Nanobody side chains against a Psychrobacter DUF551 protein

How does a binder grip a surface where greasy side chains sit among acidic ones? Leucine, proline and tryptophan favor close nonpolar packing, while aspartate and glutamate are costly to bury without a polar partner. The DUF551 domain-containing protein from Psychrobacter poses this problem for a nanobody. The structures and binding effects described here may be plausible, but all are computed and none is measured.

Target sequence: MSEWINLKDRRPTRDGKYLTLRKGFTYEMGNEDDLEPEIGYYNGGRGCFDEDYDDLWFTHWMELPKLPNGDGIND

Starting nanobody: QVQLQESGGGLVQAGGSLRLSCAAAGRIDSILLMGWFRQAPGKEREFVGTMLVENASAYYADSVKGRFIISRDNAKNTVYLQMNSLKPEDTAVYYCAAWAWSAGRDRLERYWGQGTQVTVSS

This is the structural model for those sequences.
């Protein structure tokens, strides 16, 4: 299902790259609409995207669309 | 490499509706998401919403959720913002945005349009 998933509700079960929504610099200054789509790497061992151990920066995620002909980059 | 052009802005009374369009040109095959930001005078530019171009899955800022709808045409090179139940606080310059794969396909690069003015009178 291609739907934005809140990290508070469900986490990825597979390590790898995902489409994410990340808080921008002004979010913590009260600008709750400061969000940016970004490619993030989920590490199941850490339980977070990149080094965001407390989910300070990433709010939502979605599976990346498959690349044509199986030329996927699982970086 | 991606050029965006907004249209459809104007003056509308509170409670009214308006539909913005954004036409994409250039390397449009690399675009993963398209969406909208807005900036009112004296305020920071704020996110309105974004949509995955493949299937139209969208995420909206809380301030517009339920009132604004992002959609696209069949050719997938034009995105729309349908704005309903407009309020004076929706008054802003609206910017189209696109997020496209970088050449190395390891990150997204963001592109902006020139902006279109929406004014909502009380």
């Amino acid at each position: 299902m291609s739907e934005w998933i809140n990290l508070k509700d469900r986490r990825p079960t597979r390590d790898g790259k995902y489409l994410t929504l990340r808080k921008g610099f002004t979010y913590e200054m009260g600008n709750e609409d400061d969000l940016e789509p970004e490619i993030g790497y989920y590490n199941g061992g850490r339980g977070c995207f990149d080094e965001d151990y407390d989910d300070l920066w990433f709010t939502h995620w979605m599976e990346l669309p498959k690349l044509p002909n199986g030329d996927g980059i699982n970086d | 490499q991606v050029q965006l052009q907004e249209s459809g802005g104007g003056l509308v009374q509170a409670g009214g509706s308006l539909r913005l369009s954004c036409a994409a040109a250039g390397r449009i095959d690399s675009i993963l998401l398209m969406g909208w930001f807005r900036q009112a005078p004296g305020k920071e530019r704020e996110f309105v919403g974004t949509m995955l171009v493949e299937n139209a899955s969208a995420y909206y800022a809380d301030s517009v959720k339920g009132r604004f709808i992002i959609s696209r045409d069949n050719a997938k090179n034009t995105v729309y913002l349908q704005m309903n139940s407009l309020k004076p606080e929706d008054t802003a310059v609206y910017y189209c945005a696109a997020w496209a794969w970088s050449a190395g396909r390891d990150r997204l690069e963001r592109y902006w349009g020139q902006g279109t003015q929406v004014t909502v009178s009380s």

Numbering runs sequentially along each chain, without an antibody scheme. Swaps are always in the binder, and the partners they touch belong to the target. Each mutant is made from the best design so far, the incumbent, and compared with it.

At the start, binder Leu33 in CDR1 rests on target Leu19 and Pro37, and binder Tyr59 in CDR2 lies against target Trp4, Leu21, Leu35 and His60. In CDR3, binder Trp99 and Arg110 engage target Glu36.

Is the mutant carrying p.Glu54Ser, p.Ser57Gly, p.Gly104Tyr and p.Leu108Ile an upgrade?

Result: No, more of a predicted sidegrade, so the starting design remains the incumbent. In CDR3, Ile108 covers target Pro37, Glu38 and Ile39 as its isomer leucine does, and Tyr104 finds no steady partner. In CDR2, Ser54 gives up glutamate's contact with target Pro65, while position 57 trades a hydrogen bond to the backbone of target Ser2 for one from its own backbone to Trp4. Small gains and losses may cancel.

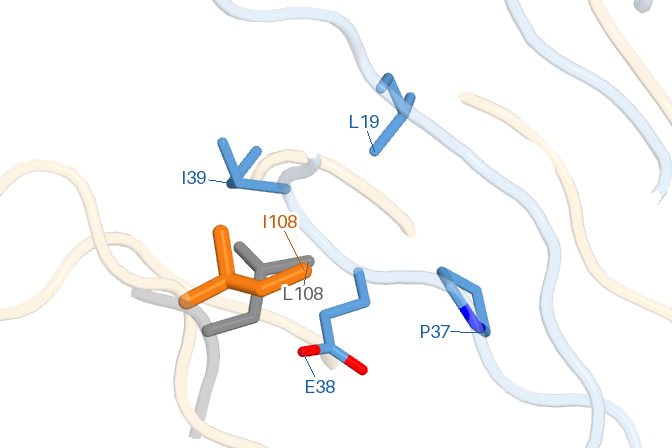
The p.Leu108Ile swap beside target Pro37, Glu38 and Ile39, with the old side chain gray, the new one orange and target residues blue. Only one of the repeated predictions is pictured each time, with dashes for its possible hydrogen bonds; the description keeps to bonds found in a majority of the models.

How does the mutant with p.Leu33Glu and p.Leu52Phe stack up against the incumbent on binding?

Result: Far behind it in the prediction, with no dependable placement on the target. In the incumbent, Leu33 sits on target Leu19 and Pro37, and CDR2's Leu52 grazes Leu19 and Met62. A carboxylate on that nonpolar patch is a plausible liability, but the bulkier phenylalanine could also interfere.

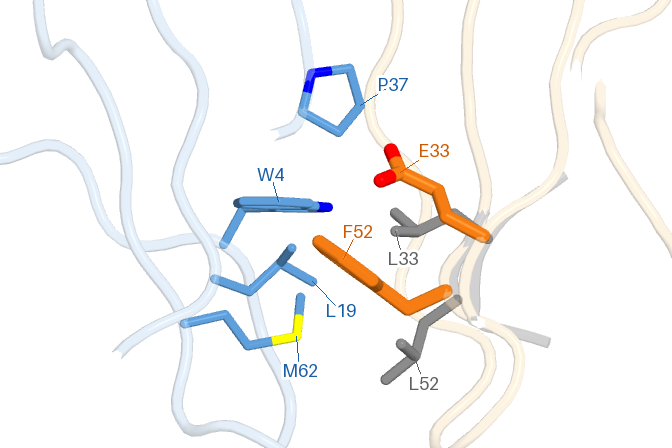
The p.Leu33Glu and p.Leu52Phe swaps near target Leu19, Pro37 and Met62, with the mutant laid onto the earlier design's pose.

Should I expect p.Tyr59Ile with p.Ser102Arg to leave binding intact, or change it?

Result: Expect a change for the better, and this mutant becomes the incumbent. Ile59 keeps tyrosine's packing against target Trp4, Leu21 and His60 but lets go of Leu35. In CDR3, Arg102 brushes target Leu67 and Gly72, where serine has no lasting contact. The binder also shifts, bringing its framework Phe47 onto target Leu21 and its Glu44 onto Asn31. The smaller side chain at 59 may allow this reseating, though neither swap is tested alone.

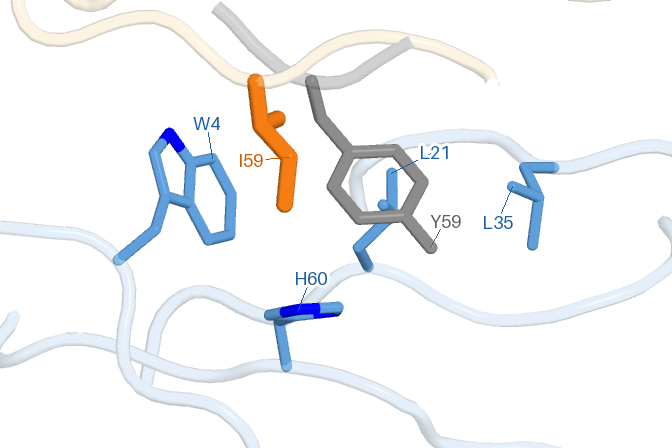
The p.Tyr59Ile swap among target Trp4, Leu21, Leu35 and His60.

Is the combination of p.Trp101Asn, p.Gly104Ser, p.Arg107Thr and p.Glu109Tyr an upgrade?

Result: Yes, a predicted upgrade, and all four CDR3 swaps pass into the new incumbent. Where Trp101 leans on target Ile39 and Leu64, Asn101 lies along Leu67, Pro68 and Gly70 in the C-terminal tail. Its amide hydrogen-bonds to the backbone of Pro68, and its main chain pairs with that of Asp71. Ser104 adds hydrogen bonds to target Asp75 and the Ile73 backbone, and binder Gln1 and Arg27 also reach Asp71.

Thr107 gives up arginine's salt bridge to target Glu38, and Tyr109 only skims Asp71. Polar pairing with the acidic tail seems to outweigh the losses, perhaps helped by removing glutamate's negative charge, but the credit belongs to the set.

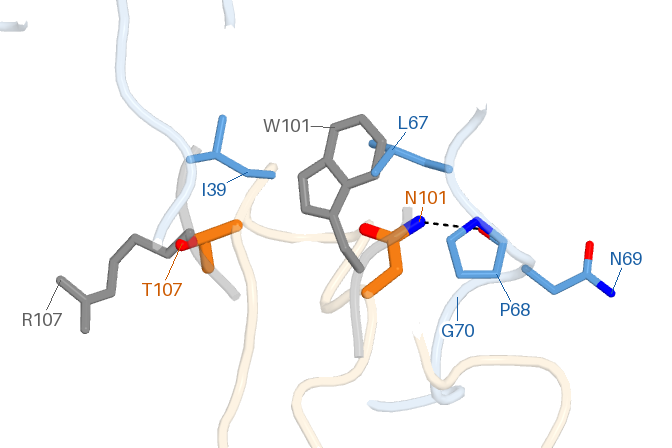
The p.Trp101Asn and p.Arg107Thr swaps near target Ile39 and Leu67 to Gly70, with the old binder laid onto the new pose.

How does the mutant with p.Arg27Gly, p.Asp29Thr, p.Ser30Tyr and p.Asn101Lys compare with the incumbent?

Result: It is predicted to fall behind. In CDR1, Gly27 loses contact with target Asp71, Thr29 loses the hydrogen bond to Asn69, and Tyr30 lies on Gly72 and Ile73 instead of Asp71. Lys101 keeps target Leu67, but its backbone pairs with Ile73 and the Pro68 hydrogen bond disappears. The tail seems to be held in a different, less favorable register.

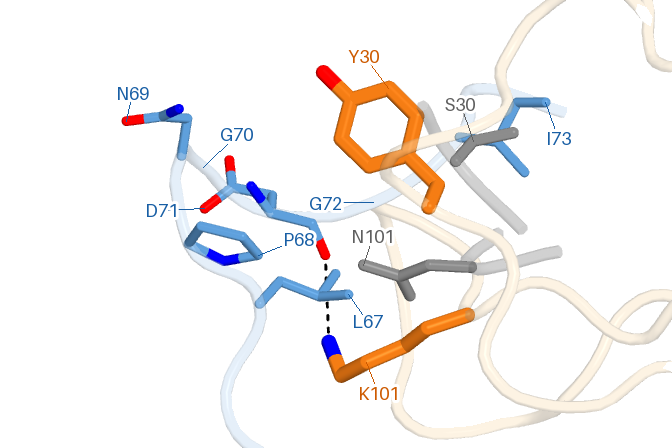
The p.Asn101Lys and p.Ser30Tyr swaps beside target Leu67 to Ile73.

Should I expect p.Asn101Tyr with p.Arg102Asn to preserve binding, or alter it?

Result: Expect it to change for the worse. Tyr101 packs against target Ile39 and Leu67 and hydrogen-bonds to Lys17, but abandons Pro68 and Asp71. The incumbent's Arg102 forms a salt bridge with target Asp71, whereas neutral Asn102 only grazes Ile73 and Asp75. The ring's new contacts apparently do not repay the lost grip on the tail.

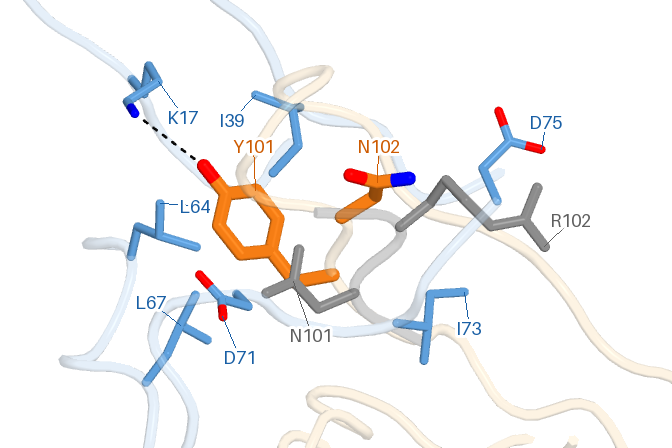
The p.Asn101Tyr and p.Arg102Asn swaps with target Lys17, Ile39, Leu67 and Asp71.

Is p.Leu33Thr with p.Thr107Ile an upgrade?

Result: No, a large predicted downgrade, and the mutant has no reliable pose. The incumbent's Thr107 scarcely reaches target Ile39, while Leu33 packs on Leu19 and Pro37. Shorter, more polar threonine probably covers that patch poorly. This echoes the earlier glutamate mutant, though both carry a second swap.

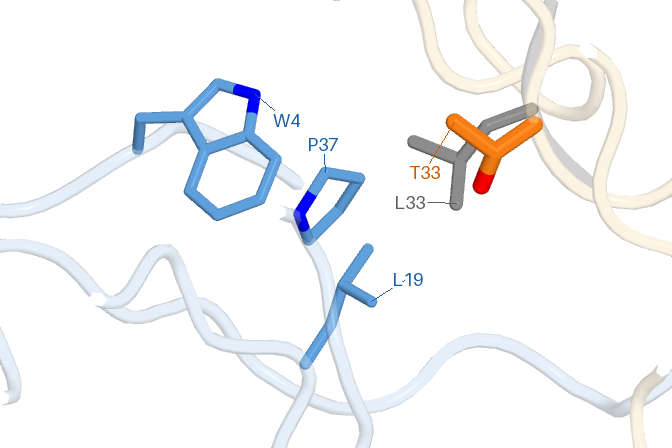
The p.Leu33Thr swap near target Trp4, Leu19 and Pro37, with the mutant laid onto the earlier design's pose.

How does the mutant with p.Ile59Val, p.Arg102Tyr, p.Ser104His and p.Tyr109Asn stack up?

Result: Behind the incumbent on predicted binding. Val59 still meets target Trp4, Leu21 and His60, so the larger changes are in CDR3. Tyr102 cannot keep the Asp71 salt bridge, His104 loses serine's hydrogen bonds to target Ile73 and Asp75, and Asn109 has no steady partner. Release of the tail is the likelier cause.

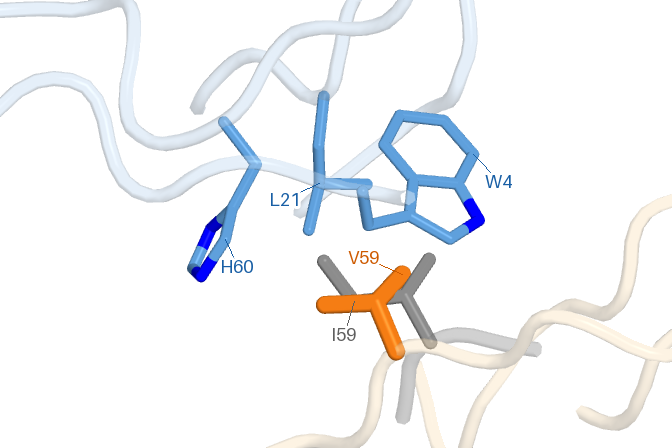
The p.Ile59Val swap against target Trp4, Leu21 and His60.

Should I expect p.Asn55Leu with p.Ala100Asp to leave binding intact, or change it?

Result: Expect a large change for the worse. CDR2 position 55 only brushes target Ser2 with either side chain. In CDR3, Ala100 sits at the edge of target Asp71, while Asp100 makes no steady contact, and binder Gln1 and Arg27 lose Asp71 too. Repulsion between carboxylates could be pushing the tail away.

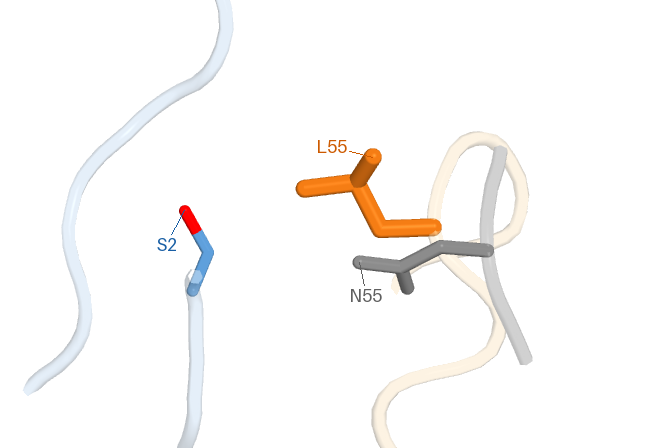
The p.Asn55Leu swap next to target Ser2.

Is p.Ile31Leu with p.Arg105Thr an upgrade?

Result: No, a predicted downgrade. In CDR1, Leu31 loses isoleucine's slight touch on target Pro68. In CDR3, Arg105 forms a salt bridge with Asp75, the target's last residue, and short, neutral threonine offers no replacement. That lost charge pair may loosen the whole tail, since binder Gln1, Arg27 and Ser30 also lose contacts with Asp71.

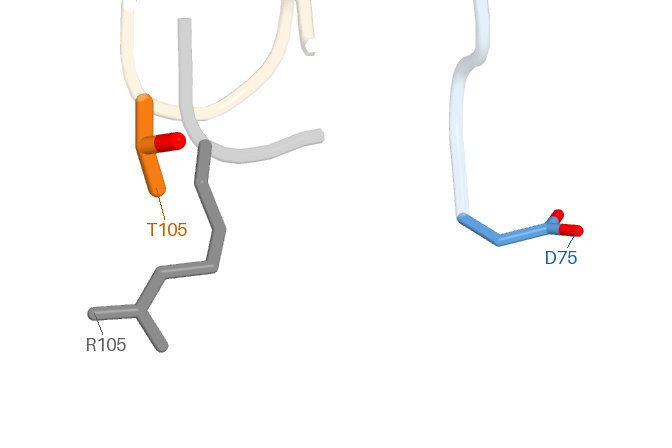
The p.Arg105Thr swap beside target Asp75.

Where does the mutant with p.Ser30Leu, p.Ala58Thr, p.Asn101Tyr and p.Arg102Thr stand against the incumbent?

Result: Far behind it, by prediction. CDR2 position 58 stays at the fringe of target Trp4. Leu30 and Thr102 both lose target Asp71, and Tyr101 settles on Ile39 and Leu67 without asparagine's hydrogen bonds. Stripping polar partners from the tail in both CDR1 and CDR3 could explain the size of the drop.

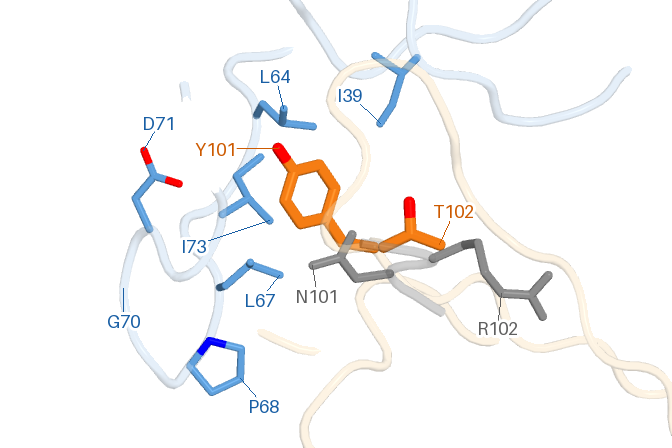
The p.Asn101Tyr and p.Arg102Thr swaps with target Ile39, Leu67, Pro68 and Asp71.

Should I expect p.Ser30Asn, p.Arg102Leu, p.Ser104Asn and p.Tyr111Lys together to leave binding as it is?

Result: No, expect it to worsen. The binder shifts, and Asn30, Leu102 and Lys111 all lose target Asp71, to which CDR3's Tyr111 donates a hydrogen bond in the incumbent. Asn104 leaves the tail for a backbone hydrogen bond with target Lys17. Lys111 finds no partner, suggesting that positive charge is useful only where it can reach an acid.

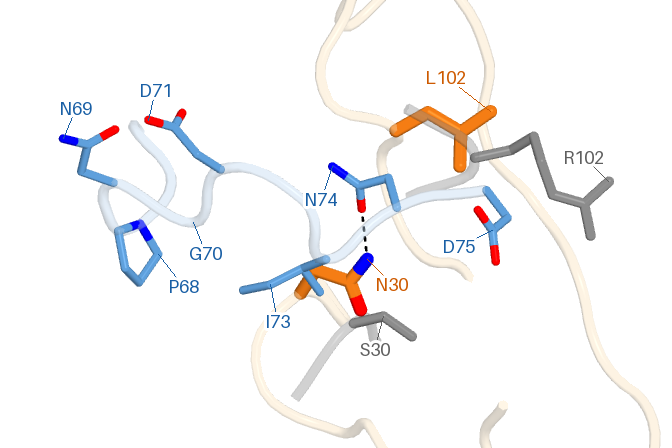
The p.Arg102Leu and p.Ser30Asn swaps beside target Pro68 to Asp75.

Is p.Asn101Ser with p.Arg102Tyr an upgrade?

Result: No, a steep predicted downgrade. Ser101 merely grazes target Ile39 and Leu67, without asparagine's bonds to Pro68 and Asp71, and Tyr102 has no steady contact in place of the salt bridge. Being small and polar may not be enough at 101, although the simultaneous loss of arginine clouds that inference.

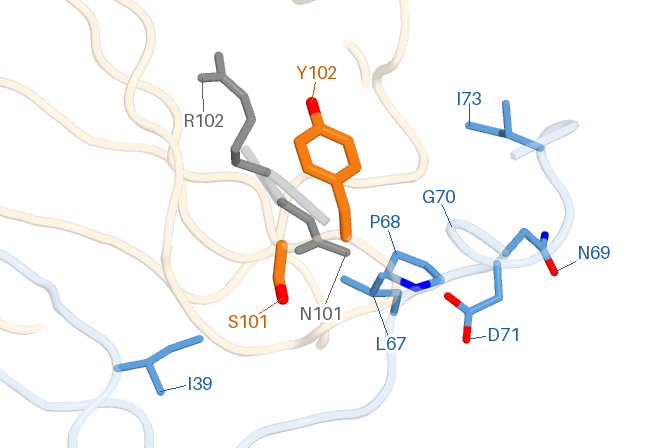
The p.Asn101Ser and p.Arg102Tyr swaps with target Ile39, Leu67, Pro68 and Asp71.

How does the mutant with p.Ile31Leu, p.Leu32Ile, p.Leu33Ile and p.Asn101Val stack up against the incumbent?

Result: Far behind it on modelled binding, and in a shifted pose. Ile33 keeps target Leu19 and Pro37, but Leu31 and Ile32 both leave Pro68, with Ile32 lying on Leu19 and Pro65. Val101 has no amide to offer the Pro68 backbone, and its main chain pairs with target Ile73 instead of Asp71. Moving a branch point can alter packing even between isomers, so the CDR1 swaps may share responsibility with valine.

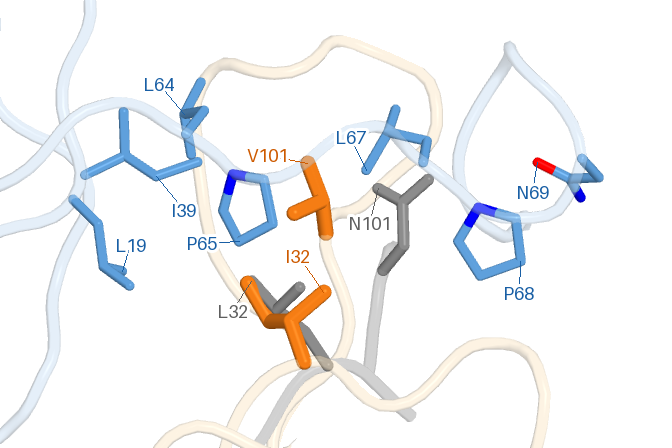
The p.Asn101Val and p.Leu32Ile swaps near target Leu19, Pro65, Leu67 and Pro68.

Should I expect p.Glu54Phe with p.Arg102Tyr to leave binding intact, or change it?

Result: Expect it to become much worse. Phe54 packs on target Pro65, which glutamate hardly reaches. Tyr102, however, exchanges the Asp71 salt bridge and packing on Ile73 for a faint touch on target Leu67. The drop comes with Asn101 still present, strengthening the case for arginine at 102, though a cost from Phe54 is not excluded.

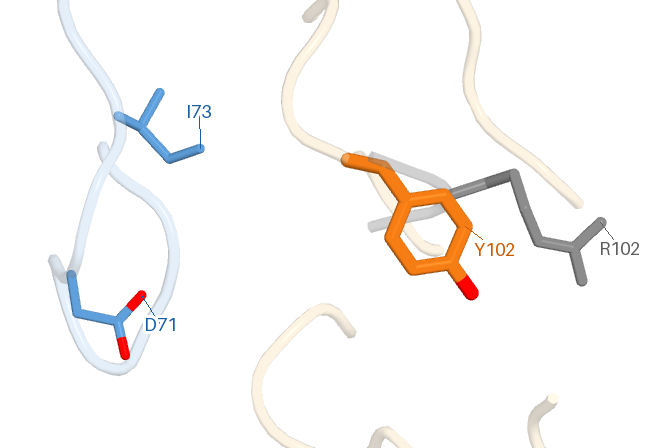
The p.Arg102Tyr swap beside target Asp71 and Ile73.

Is the set p.Arg27Lys, p.Glu54Asn, p.Ser104Asp and p.Arg105Asn an upgrade?

Result: No, a computed downgrade. Lys27 keeps the positive charge yet leaves target Asp71, and Asn54 stays peripheral. Asp104 and Asn105 both turn from target Asp75 toward Lys17, forfeiting serine's hydrogen bonds and arginine's salt bridge. Adding an acid and removing a base probably makes CDR3 less welcoming to the acidic tail.

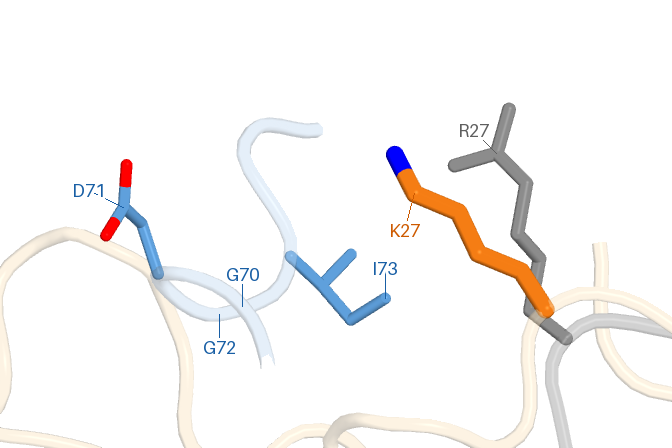
The p.Arg27Lys swap beside target Gly70 to Ile73.

How does the mutant with p.Leu52Tyr and p.Tyr111Glu measure up to the incumbent?

Result: It trails in the prediction. Tyr52 retains leucine's packing on target Met62 and Pro65 and adds Ser2, so a ring appears to fit there. Glu111 loses tyrosine's hydrogen bond to target Asp71 and may repel that carboxylate, making it the likelier liability.

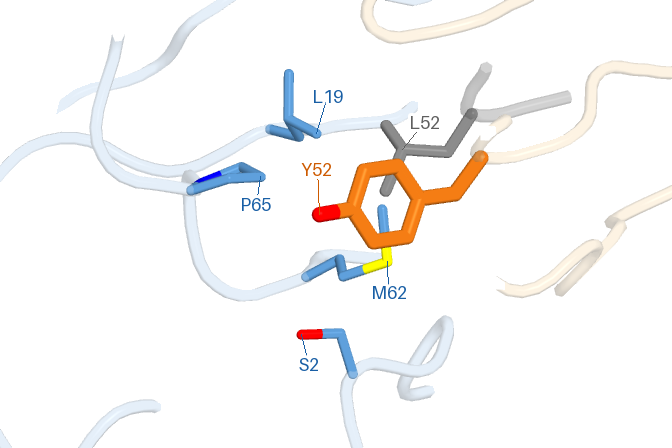
The p.Leu52Tyr swap with target Ser2, Leu19, Met62 and Pro65.

The best design overall carries p.Tyr59Ile, p.Trp101Asn, p.Ser102Arg, p.Gly104Ser, p.Arg107Thr and p.Glu109Tyr. It is predicted to bind far better than the starting nanobody, with moderate confidence in the modelled interface.

Final nanobody: QVQLQESGGGLVQAGGSLRLSCAAAGRIDSILLMGWFRQAPGKEREFVGTMLVENASAIYADSVKGRFIISRDNAKNTVYLQMNSLKPEDTAVYYCAAWANRASRDTLYRYWGQGTQVTVSS

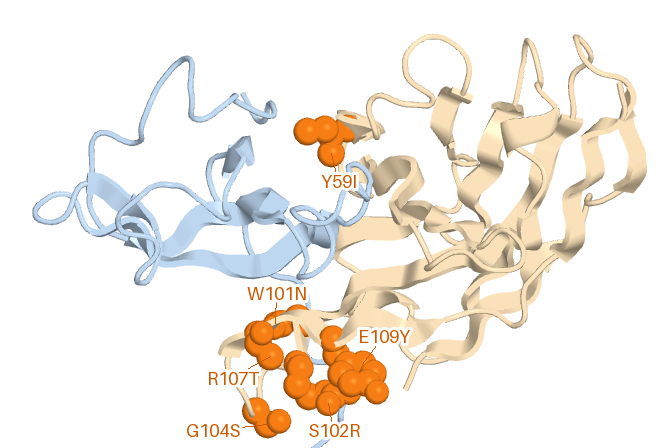
The whole final complex, with the target pale blue, the binder pale orange and the side chains that differ from the start as orange spheres.

What does this target want from a binder? The predictions favor nonpolar packing on its folded body: binder Leu33 on target Leu19 and Pro37, Ile59 on Trp4, Leu21 and His60, Phe47 on Leu21 and Leu35, and Leu32 and Leu52 around Pro65. Binder Trp99 and Arg110 supply polar partners for target Glu36, and Asp106 pairs with target Lys17.

Along the acidic tail, they favor well-placed hydrogen bonds and positive charge: binder Asn101 against the target backbone, Arg102 and Tyr111 at Asp71, and Ser104 and Arg105 at Asp75, supported by Gln1, Arg27, Asp29 and Ser30. They disfavor polar residues at binder position 33, acids at 100, 104 or 111, and replacing Asn101 or the arginines at 102 and 105. Because swaps always come in groups, these preferences are inferences, and the tail contacts, which rearrange in mutant after mutant, deserve particular caution.